The starting design was a 126-residue nanobody directed at a methyltransferase from Pseudomonadota, possibly just one domain of it.

Target: MLIHRADALPELMEACGRRLGAVHLRFVHPEAEAPAIRVLVSARKGSRAPLVVLPPLVLHGPEGRFTDTAARLHAGQMRLPMRPSG

Starting binder: QVQLVESGGGLVQAGGSLRLSCAVSGRISDDNPIGWFRQAPGKEREFVATINSGLDLTLYADSVKGRFTISRDTAKNMVFLQMNSLKIEDTALYYCAVQVLDPRGTLGDYFGYAYWGQGTQVTVSS

The predicted pose of the binder on its target:
């Protein structure tokens, strides 16, 4: 997995290119209404499975506290799956 | 525990070349990205390059693309930054760092990199 700046997505996609498949992207937003600041990417060499954009991770709620998901991730109480459920 | 030690910095003339090394000790996966960052005096630390060896994936900042090359020797647990066509604006303290995919480190840390070296100075003169 790689965490990178969300605004470098075109370069990230080019680097994944023809060598990587099953690319899964998750965007990280500081707040629900804010642009993404990070992108999490996973992939698999030699796979031909299509790209998936996973549901976003939102770090803070309206009052600036961590969302429940972000708090659990920050505390080490869950792992963030980079593959769709199922 | 992961420790990183940079080496290879020094004084070099503009247009010259330099190779930085990062020795990584401790247990890390080939899927943990290792990156280079730099900080010039009075400026914020900036991303330079990263490599995920498990994916054979490399990324570069626009300012260094085509001039710098990141590579890894997995057998020696070392990462390199080959810097060509150096410019005065490349003068900075260069750090290597490991991106840890632990949720506690991933969300709370600047750039998602949890372990950092002490840095090696690169000075480019005219």
């Amino acid at each position: 997995m790689l965490i990178h700046r969300a605004d470098a997505l075109p370069e990230l996609m080019e680097a994944c290119g023809r060598r990587l498949g099953a690319v899964h992207l998750r965007f990280v937003h500081p707040e629900a209404e804010a642009p993404a600041i990070r992108v999490l990417v996973s992939a698999r060499k030699g796979s031909r499975a299509p790209l998936v954009v996973l549901p976003p991770l939102v770090l803070h709620g309206p009052e600036g506290r961590f969302t429940d998901t972000a708090a659990r991730l920050h505390a080490g109480q869950m792992r963030l799956p980079m593959r769709p459920s199922g | 525990q992961v420790q990183l030690v940079e080496s290879g910095g020094g004084l070099v003339q503009a247009g010259g070349s330099l190779r930085l090394s990062c020795a990584v000790s401790g247990r890390i996966s080939d899927d943990n990205p290792i990156g280079w960052f730099r900080q010039a005096p009075g400026k914020e630390r900036e991303f330079v390059a990263t490599i995920n060896s498990g994916l054979d994936l490399t990324l570069y900042a626009d300012s260094v693309k085509g001039r710098f090359t990141i590579s890894r020797d997995t057998a020696k647990n070392m990462v390199f930054l080959q810097m060509n066509s150096l410019k005065i604006e490349d003068t900075a303290l260069y750090y290597c760092a490991v991106q840890v995919l632990d949720p506690r480190g991933t969300l709370g840390d600047y750039f998602g990199y949890a372990y950092w070296g002490q840095g090696t100075q690169v000075t480019v003169s005219s």

Residues are numbered sequentially along each chain, not by an antibody scheme. All structures and outcomes here were computed, and none came from an assay.

The binder straddled the target's N-terminal strand, with CDR1 Pro33 against target Leu2 and CDR3 Gln99 hydrogen-bonded to the backbone of target Ile3. CDR2 laid its leucines along the helix bearing target Leu12, Ala15 and Cys16 and the neighbouring loops, while CDR3 reached target Arg38, Leu73 and His74. This was the first template, the best design so far, against which substitutions were compared.

## Trial 1

When p.Thr50Asp + p.Leu57Ile + p.Leu101Ile + p.Arg104Leu went into the binder, predicted affinity fell sharply. No reliable pose emerged. In CDR2, Thr50 had grazed target Leu2 and Leu57 had rested on target Ala15 and Cys16; in CDR3, Leu101 and Arg104 had met target Met1 and His74. A carboxylate beside Leu2 may have been costly, but no substitution was tested alone.

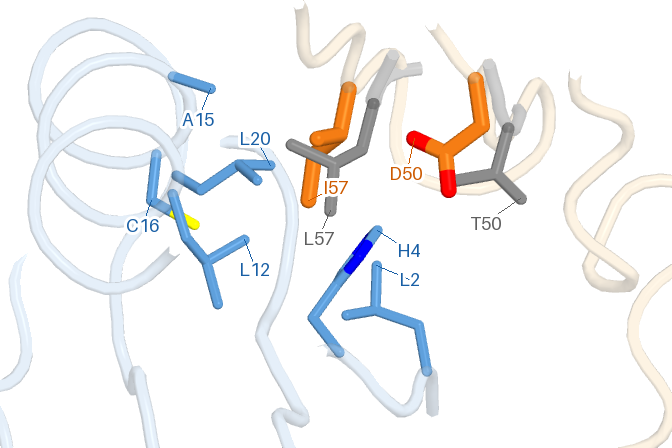
Binder p.Leu57Ile and p.Thr50Asp near target Leu2, Ala15 and Cys16, with old side chains gray, new ones orange and target residues blue. Dashes in these pictures mark polar contacts in a single prediction; the discussion ignores those that don't recur across predictions.

## Trial 2

In the p.Gly54Asn variant, modelled recognition of the target improved over the template. This CDR2 position hydrogen-bonded through its backbone to target Lys45 both before and after, so the contacts did not explain the gain. Asparagine may have steadied the loop. This variant became the template.

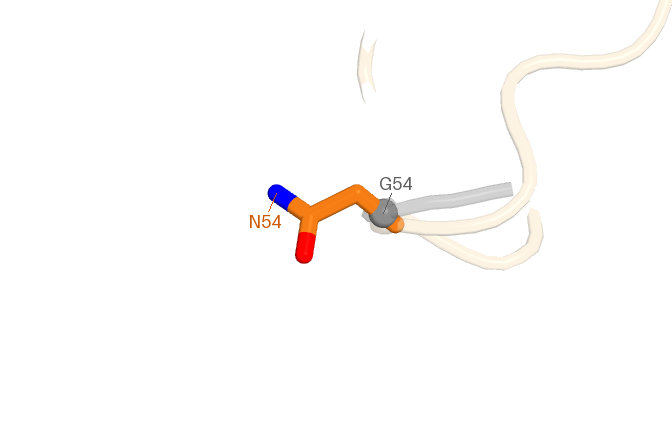
Binder p.Gly54Asn, with no target residue close enough to draw.

## Trial 3

Introducing p.Asp56Tyr + p.Arg104Tyr + p.Thr106Ala + p.Tyr110Arg lowered predicted affinity. CDR2 position 56 traded its salt bridge with target Arg19 for contact with target Lys45. In CDR3, Tyr104 added target Phe66 to His74, and Ala106 lay against target Arg38 with a backbone hydrogen bond, while Arg110 lost the tyrosine's faint touch on Arg38. The new contacts may not have repaid the lost charge pair.

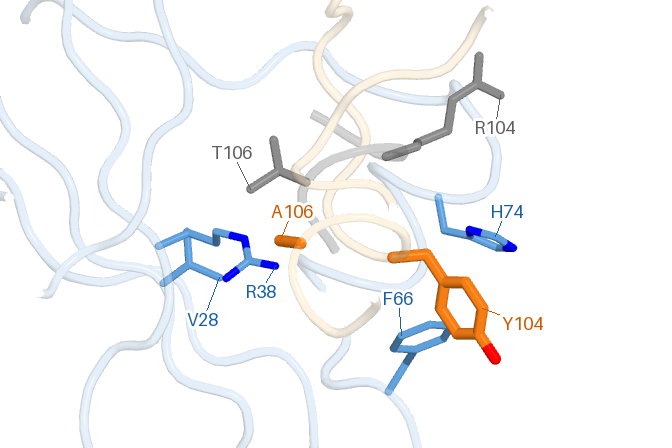
Binder p.Arg104Tyr and p.Thr106Ala near target Arg38, Phe66 and His74, with the old binder laid onto the new pose.

## Trial 4

With p.Pro33Tyr came a decline in computed binding. The larger CDR1 residue kept target Leu2 and reached Met1, and binder Leu59 picked up target Glu11. However, binder Asp31 and Asn52 lost their hydrogen bonds to the Met1 backbone, and binder Leu57 left target Ala15. The ring probably crowded the target's N-terminus.

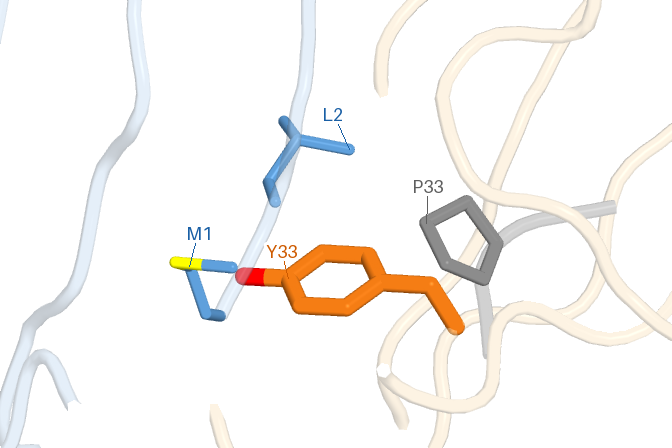
Binder p.Pro33Tyr beside target Met1 and Leu2.

## Trial 5

The predicted outcome for p.Gln99Phe, relative to the template, was a large loss. Gln99 in CDR3 had lain against target Ile3 and hydrogen-bonded to its backbone, and the variant had no credible pose. A phenyl ring cannot make that bond, which suggested that the strand needed a suitable polar partner.

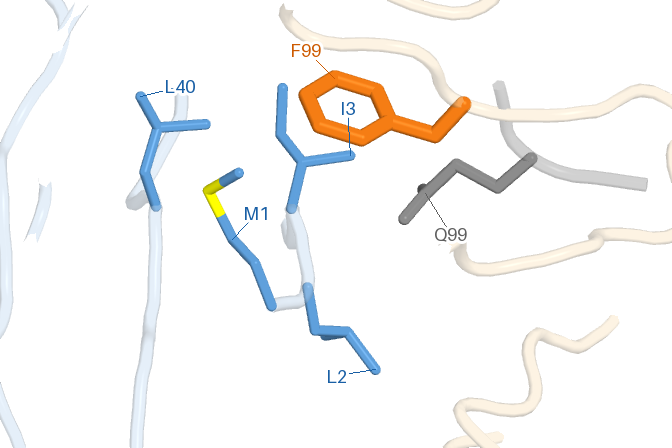
Binder p.Gln99Phe near target Met1, Leu2, Ile3 and Leu40.

## Trial 6

Putting p.Asp56Glu + p.Thr58Pro + p.Gln99Glu + p.Thr106Ser into the binder sent predicted affinity steeply down. The complex could not be placed reliably. Both threonines had been marginal, Thr58 near target Ala15 and Thr106 near target Ile3, Val28 and Leu40, whereas Asp56 and Gln99 had made polar links to target Arg19 and Ile3. Losing the amide or forcing proline into CDR2 could each have contributed.

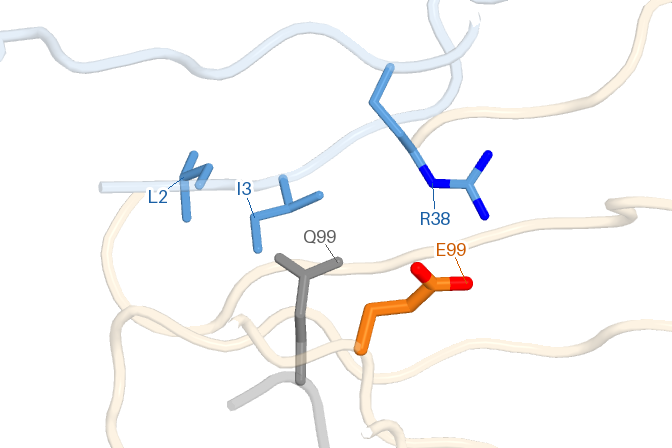
Binder p.Gln99Glu near target Leu2, Ile3 and Arg38.

## Trial 7

The p.Leu107Gly variant was predicted to recognise the target more poorly than the template. This CDR3 leucine had leaned on target Leu59 and His74. Glycine held no stable contact and the pose shifted, with binder Pro33 now meeting target Met1. The side chain had probably helped seat the loop.

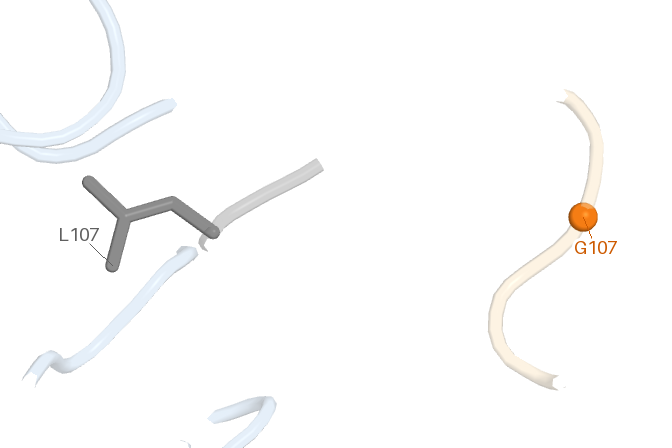
Binder p.Leu107Gly, with the old binder laid onto the new pose and no target residue near enough to draw.

## Trial 8

Introducing p.Asp56Gln + p.Gln99Tyr + p.Leu101Phe + p.Leu107Phe greatly lowered modelled affinity. No dependable pose remained. The set removed the charge facing target Arg19 and put aromatic rings at CDR3 positions that had met target Ile3, Met1, Leu59 and His74. Crowding was plausible, though an aromatic at binder position 99 had already been very costly alone.

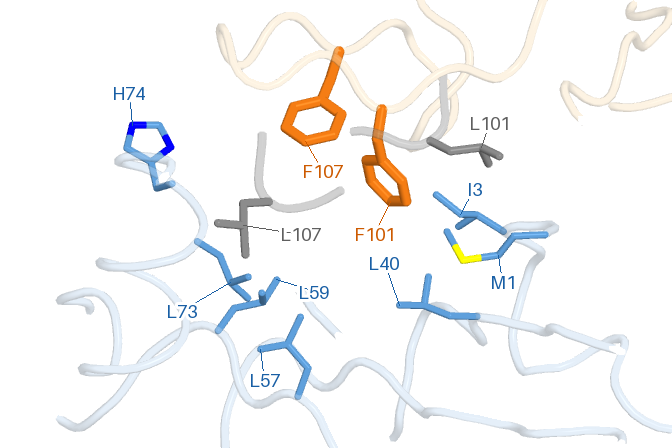
Binder p.Leu107Phe and p.Leu101Phe near target Met1, Leu59 and His74, with the variant laid onto the earlier pose.

## Trial 9

With p.Arg104His there was essentially no shift in predicted binding. The CDR3 side chain moved from target His74 to Gly76, and binder Leu101 gained contact with target Ile3. Arginine's length and charge seemed dispensable here, but the template stayed unchanged.

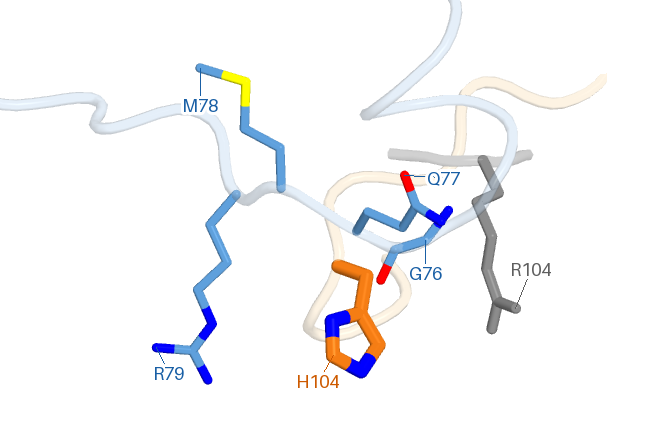
Binder p.Arg104His near target Gly76, Gln77, Met78 and Arg79, with the old binder laid onto the new pose.

## Trial 10

For p.Leu55Phe + p.Thr58Val + p.Leu59Tyr + p.Thr106Phe, the computed outcome was a heavy loss. No convincing pose was found. In CDR2, Leu55 had fitted against target Leu20, and Leu59 against target His4, Leu12 and Ala15, while the two threonines had only skimmed the surface. The added rings may have overfilled the interface, though none could be singled out.

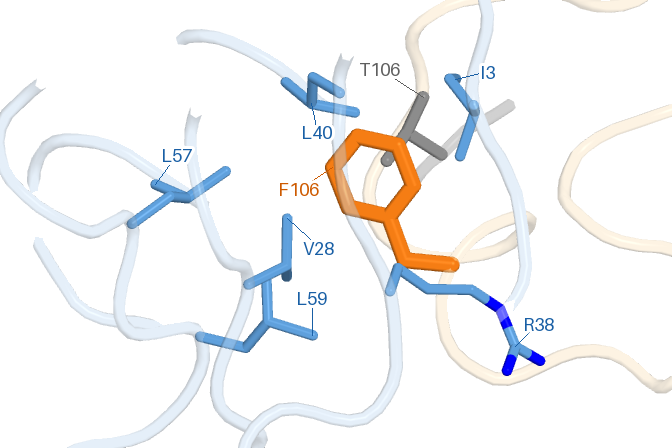
Binder p.Thr106Phe near target Ile3, Val28, Arg38 and Leu40.

## Trial 11

When p.Leu107Thr went into the binder, predicted affinity held. Threonine preserved the contacts with target Leu59 and His74, added Phe66 and hydrogen-bonded to His74. Binder Thr106 also gained a backbone hydrogen bond to target Arg38, and binder Phe111 reached target His4. A small polar side chain evidently served where glycine had not, but the extra contacts brought no clear advantage, and the template kept leucine.

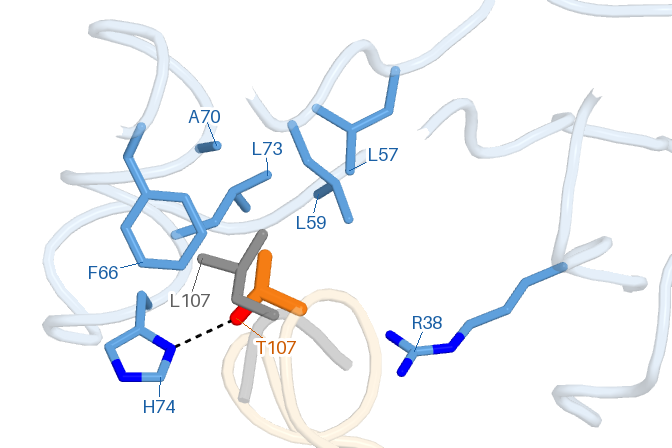
Binder p.Leu107Thr among target Leu59, Phe66, Leu73 and His74.

## Trial 12

In the p.Asn54Gly + p.Asp56Tyr + p.Leu59Val + p.Tyr110Met variant, modelled recognition was far poorer than in the template. Gly54 lost the backbone bond to target Lys45. Tyr56 lay against Lys45 and kept only a backbone bond to target Arg19 in place of the salt bridge. The shorter Val59 exchanged target His4 for Glu11, and Met110 made no lasting contact.

Despite new contacts elsewhere, binder Asp31, Leu55 and Arg104 let go of target Met1, Leu20 and His74, respectively. The damage looked distributed, and it included undoing the earlier gain at position 54.

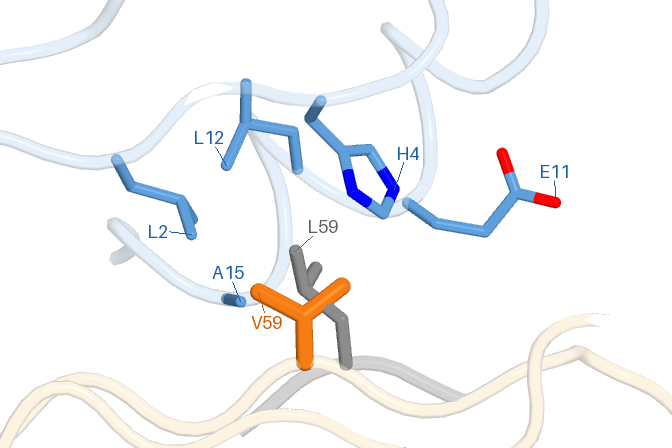
Binder p.Leu59Val among target His4, Glu11, Leu12 and Ala15.

## Trial 13

Introducing p.Gln99Glu alone lowered predicted affinity drastically. Glutamate still lay against target Ile3 and hydrogen-bonded to its backbone, although the salt bridge between binder Asp56 and target Arg19 disappeared. The local contacts did not account for so large a drop. A charge may be poorly tolerated against this hydrophobic stretch; together with the phenylalanine result, that suggested a need for a neutral amide.

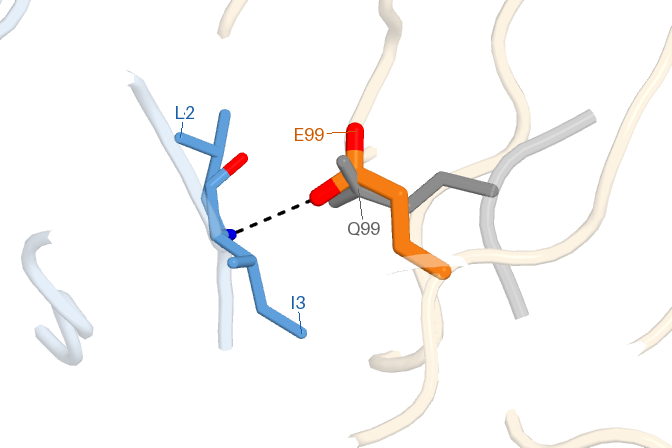
Binder p.Gln99Glu beside target Leu2 and Ile3.

## Trial 14

With p.Asp56Glu + p.Thr58Ser + p.Leu101Gly + p.Tyr110Asp came an improvement in computed binding. The longer Glu56 lay along target Lys45 and formed a salt bridge with it, replacing the one to target Arg19, which it now held by a backbone hydrogen bond. Ser58 still grazed target Ala15, Gly101 only brushed target Met1 and Ile3, and Asp110 had no stable partner. Binder Phe111 gained target His4, while binder Arg104 left His74.

Engaging both basic residues was an attractive explanation, but no substitution was isolated. All four were carried into the new template.

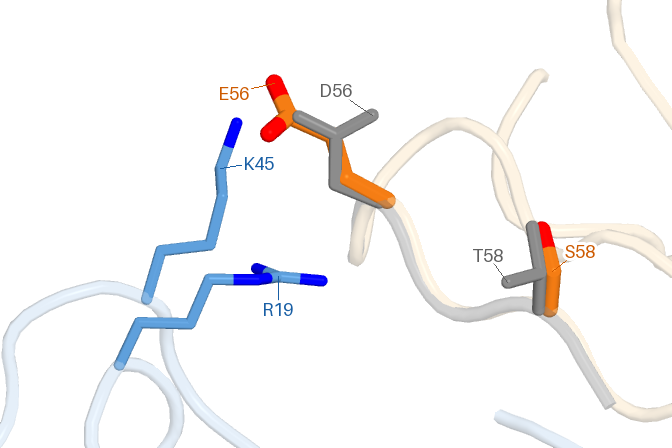
Binder p.Asp56Glu and p.Thr58Ser with target Arg19 and Lys45.

## Trial 15

The predicted outcome for p.Phe111Ala, set against the new template, was a loss. The CDR3 ring had spanned target His4, Arg5 and Arg38, whereas alanine scarcely reached Ile3 and Arg38. Aromatic faces pack well against histidine and arginine, and a methyl group presumably left this patch uncovered.

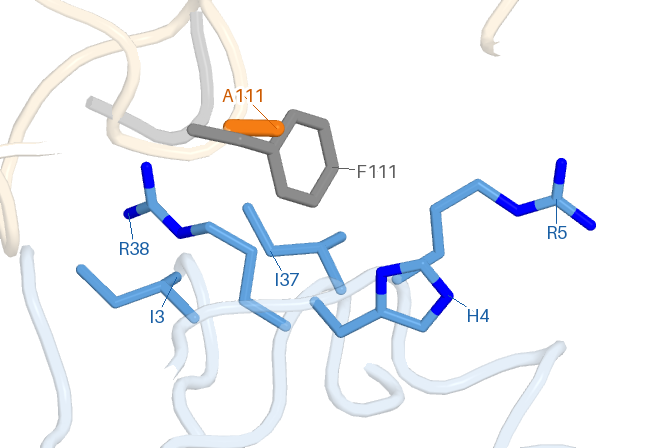
Binder p.Phe111Ala near target Ile3, His4, Arg5 and Arg38.

## Trial 16

When p.Asp102Met was put into the binder, predicted affinity fell. Aspartate in CDR3 had hardly touched target Leu73 and Leu80, and methionine settled against Leu40 and Leu73. Yet binder Thr106 lost target Leu40, binder Leu107 lost target Ala70, and binder Leu57 lost target Leu20. The methionine seemed to displace existing packing more than add to it.

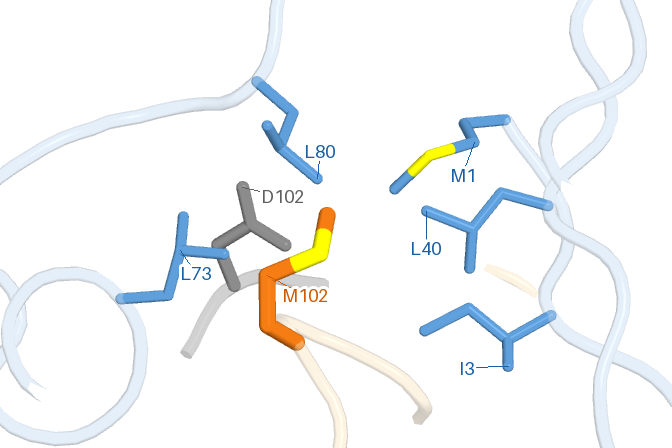
Binder p.Asp102Met near target Leu40, Leu73 and Leu80.

## The best design and what the target favors

The best design came from trial 14 and carried p.Gly54Asn + p.Asp56Glu + p.Thr58Ser + p.Leu101Gly + p.Tyr110Asp. Its predicted binding was far better than that of the start, although the modelled interface was only moderately confident.

Final binder: QVQLVESGGGLVQAGGSLRLSCAVSGRISDDNPIGWFRQAPGKEREFVATINSNLELSLYADSVKGRFTISRDTAKNMVFLQMNSLKIEDTALYYCAVQVGDPRGTLGDDFGYAYWGQGTQVTVSS

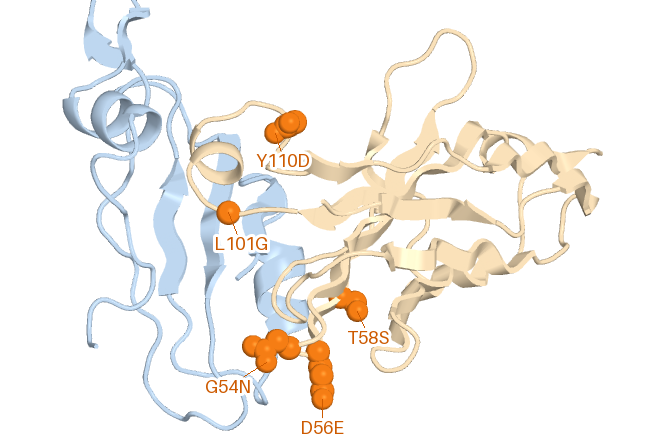
The final complex, with the target pale blue, the binder pale orange and side chains differing from the start as orange spheres.

The predictions favored a close fit along the target's N-terminal strand: a compact Pro33 at target Leu2, leaving binder Asp31 and Asn52 free to bond to Met1, a neutral Gln99 at target Ile3, and an aromatic Phe111 over target His4, Arg5 and Arg38. In CDR2 they favored asparagine over glycine at 54 and, less certainly, an acid at 56 facing target Arg19 and Lys45. Binder leucines 55, 57 and 59 supplied hydrophobic packing, though they were only ever changed in combinations. Binder position 107 needed a side chain near target His74, either leucine or threonine, while 104 accepted histidine as well as arginine.

The predictions argued against replacing Gln99 with an acid or an aromatic, stripping the side chains at 107 or 111, and adding bulk at 33 or 102, where new contacts came at the expense of existing ones.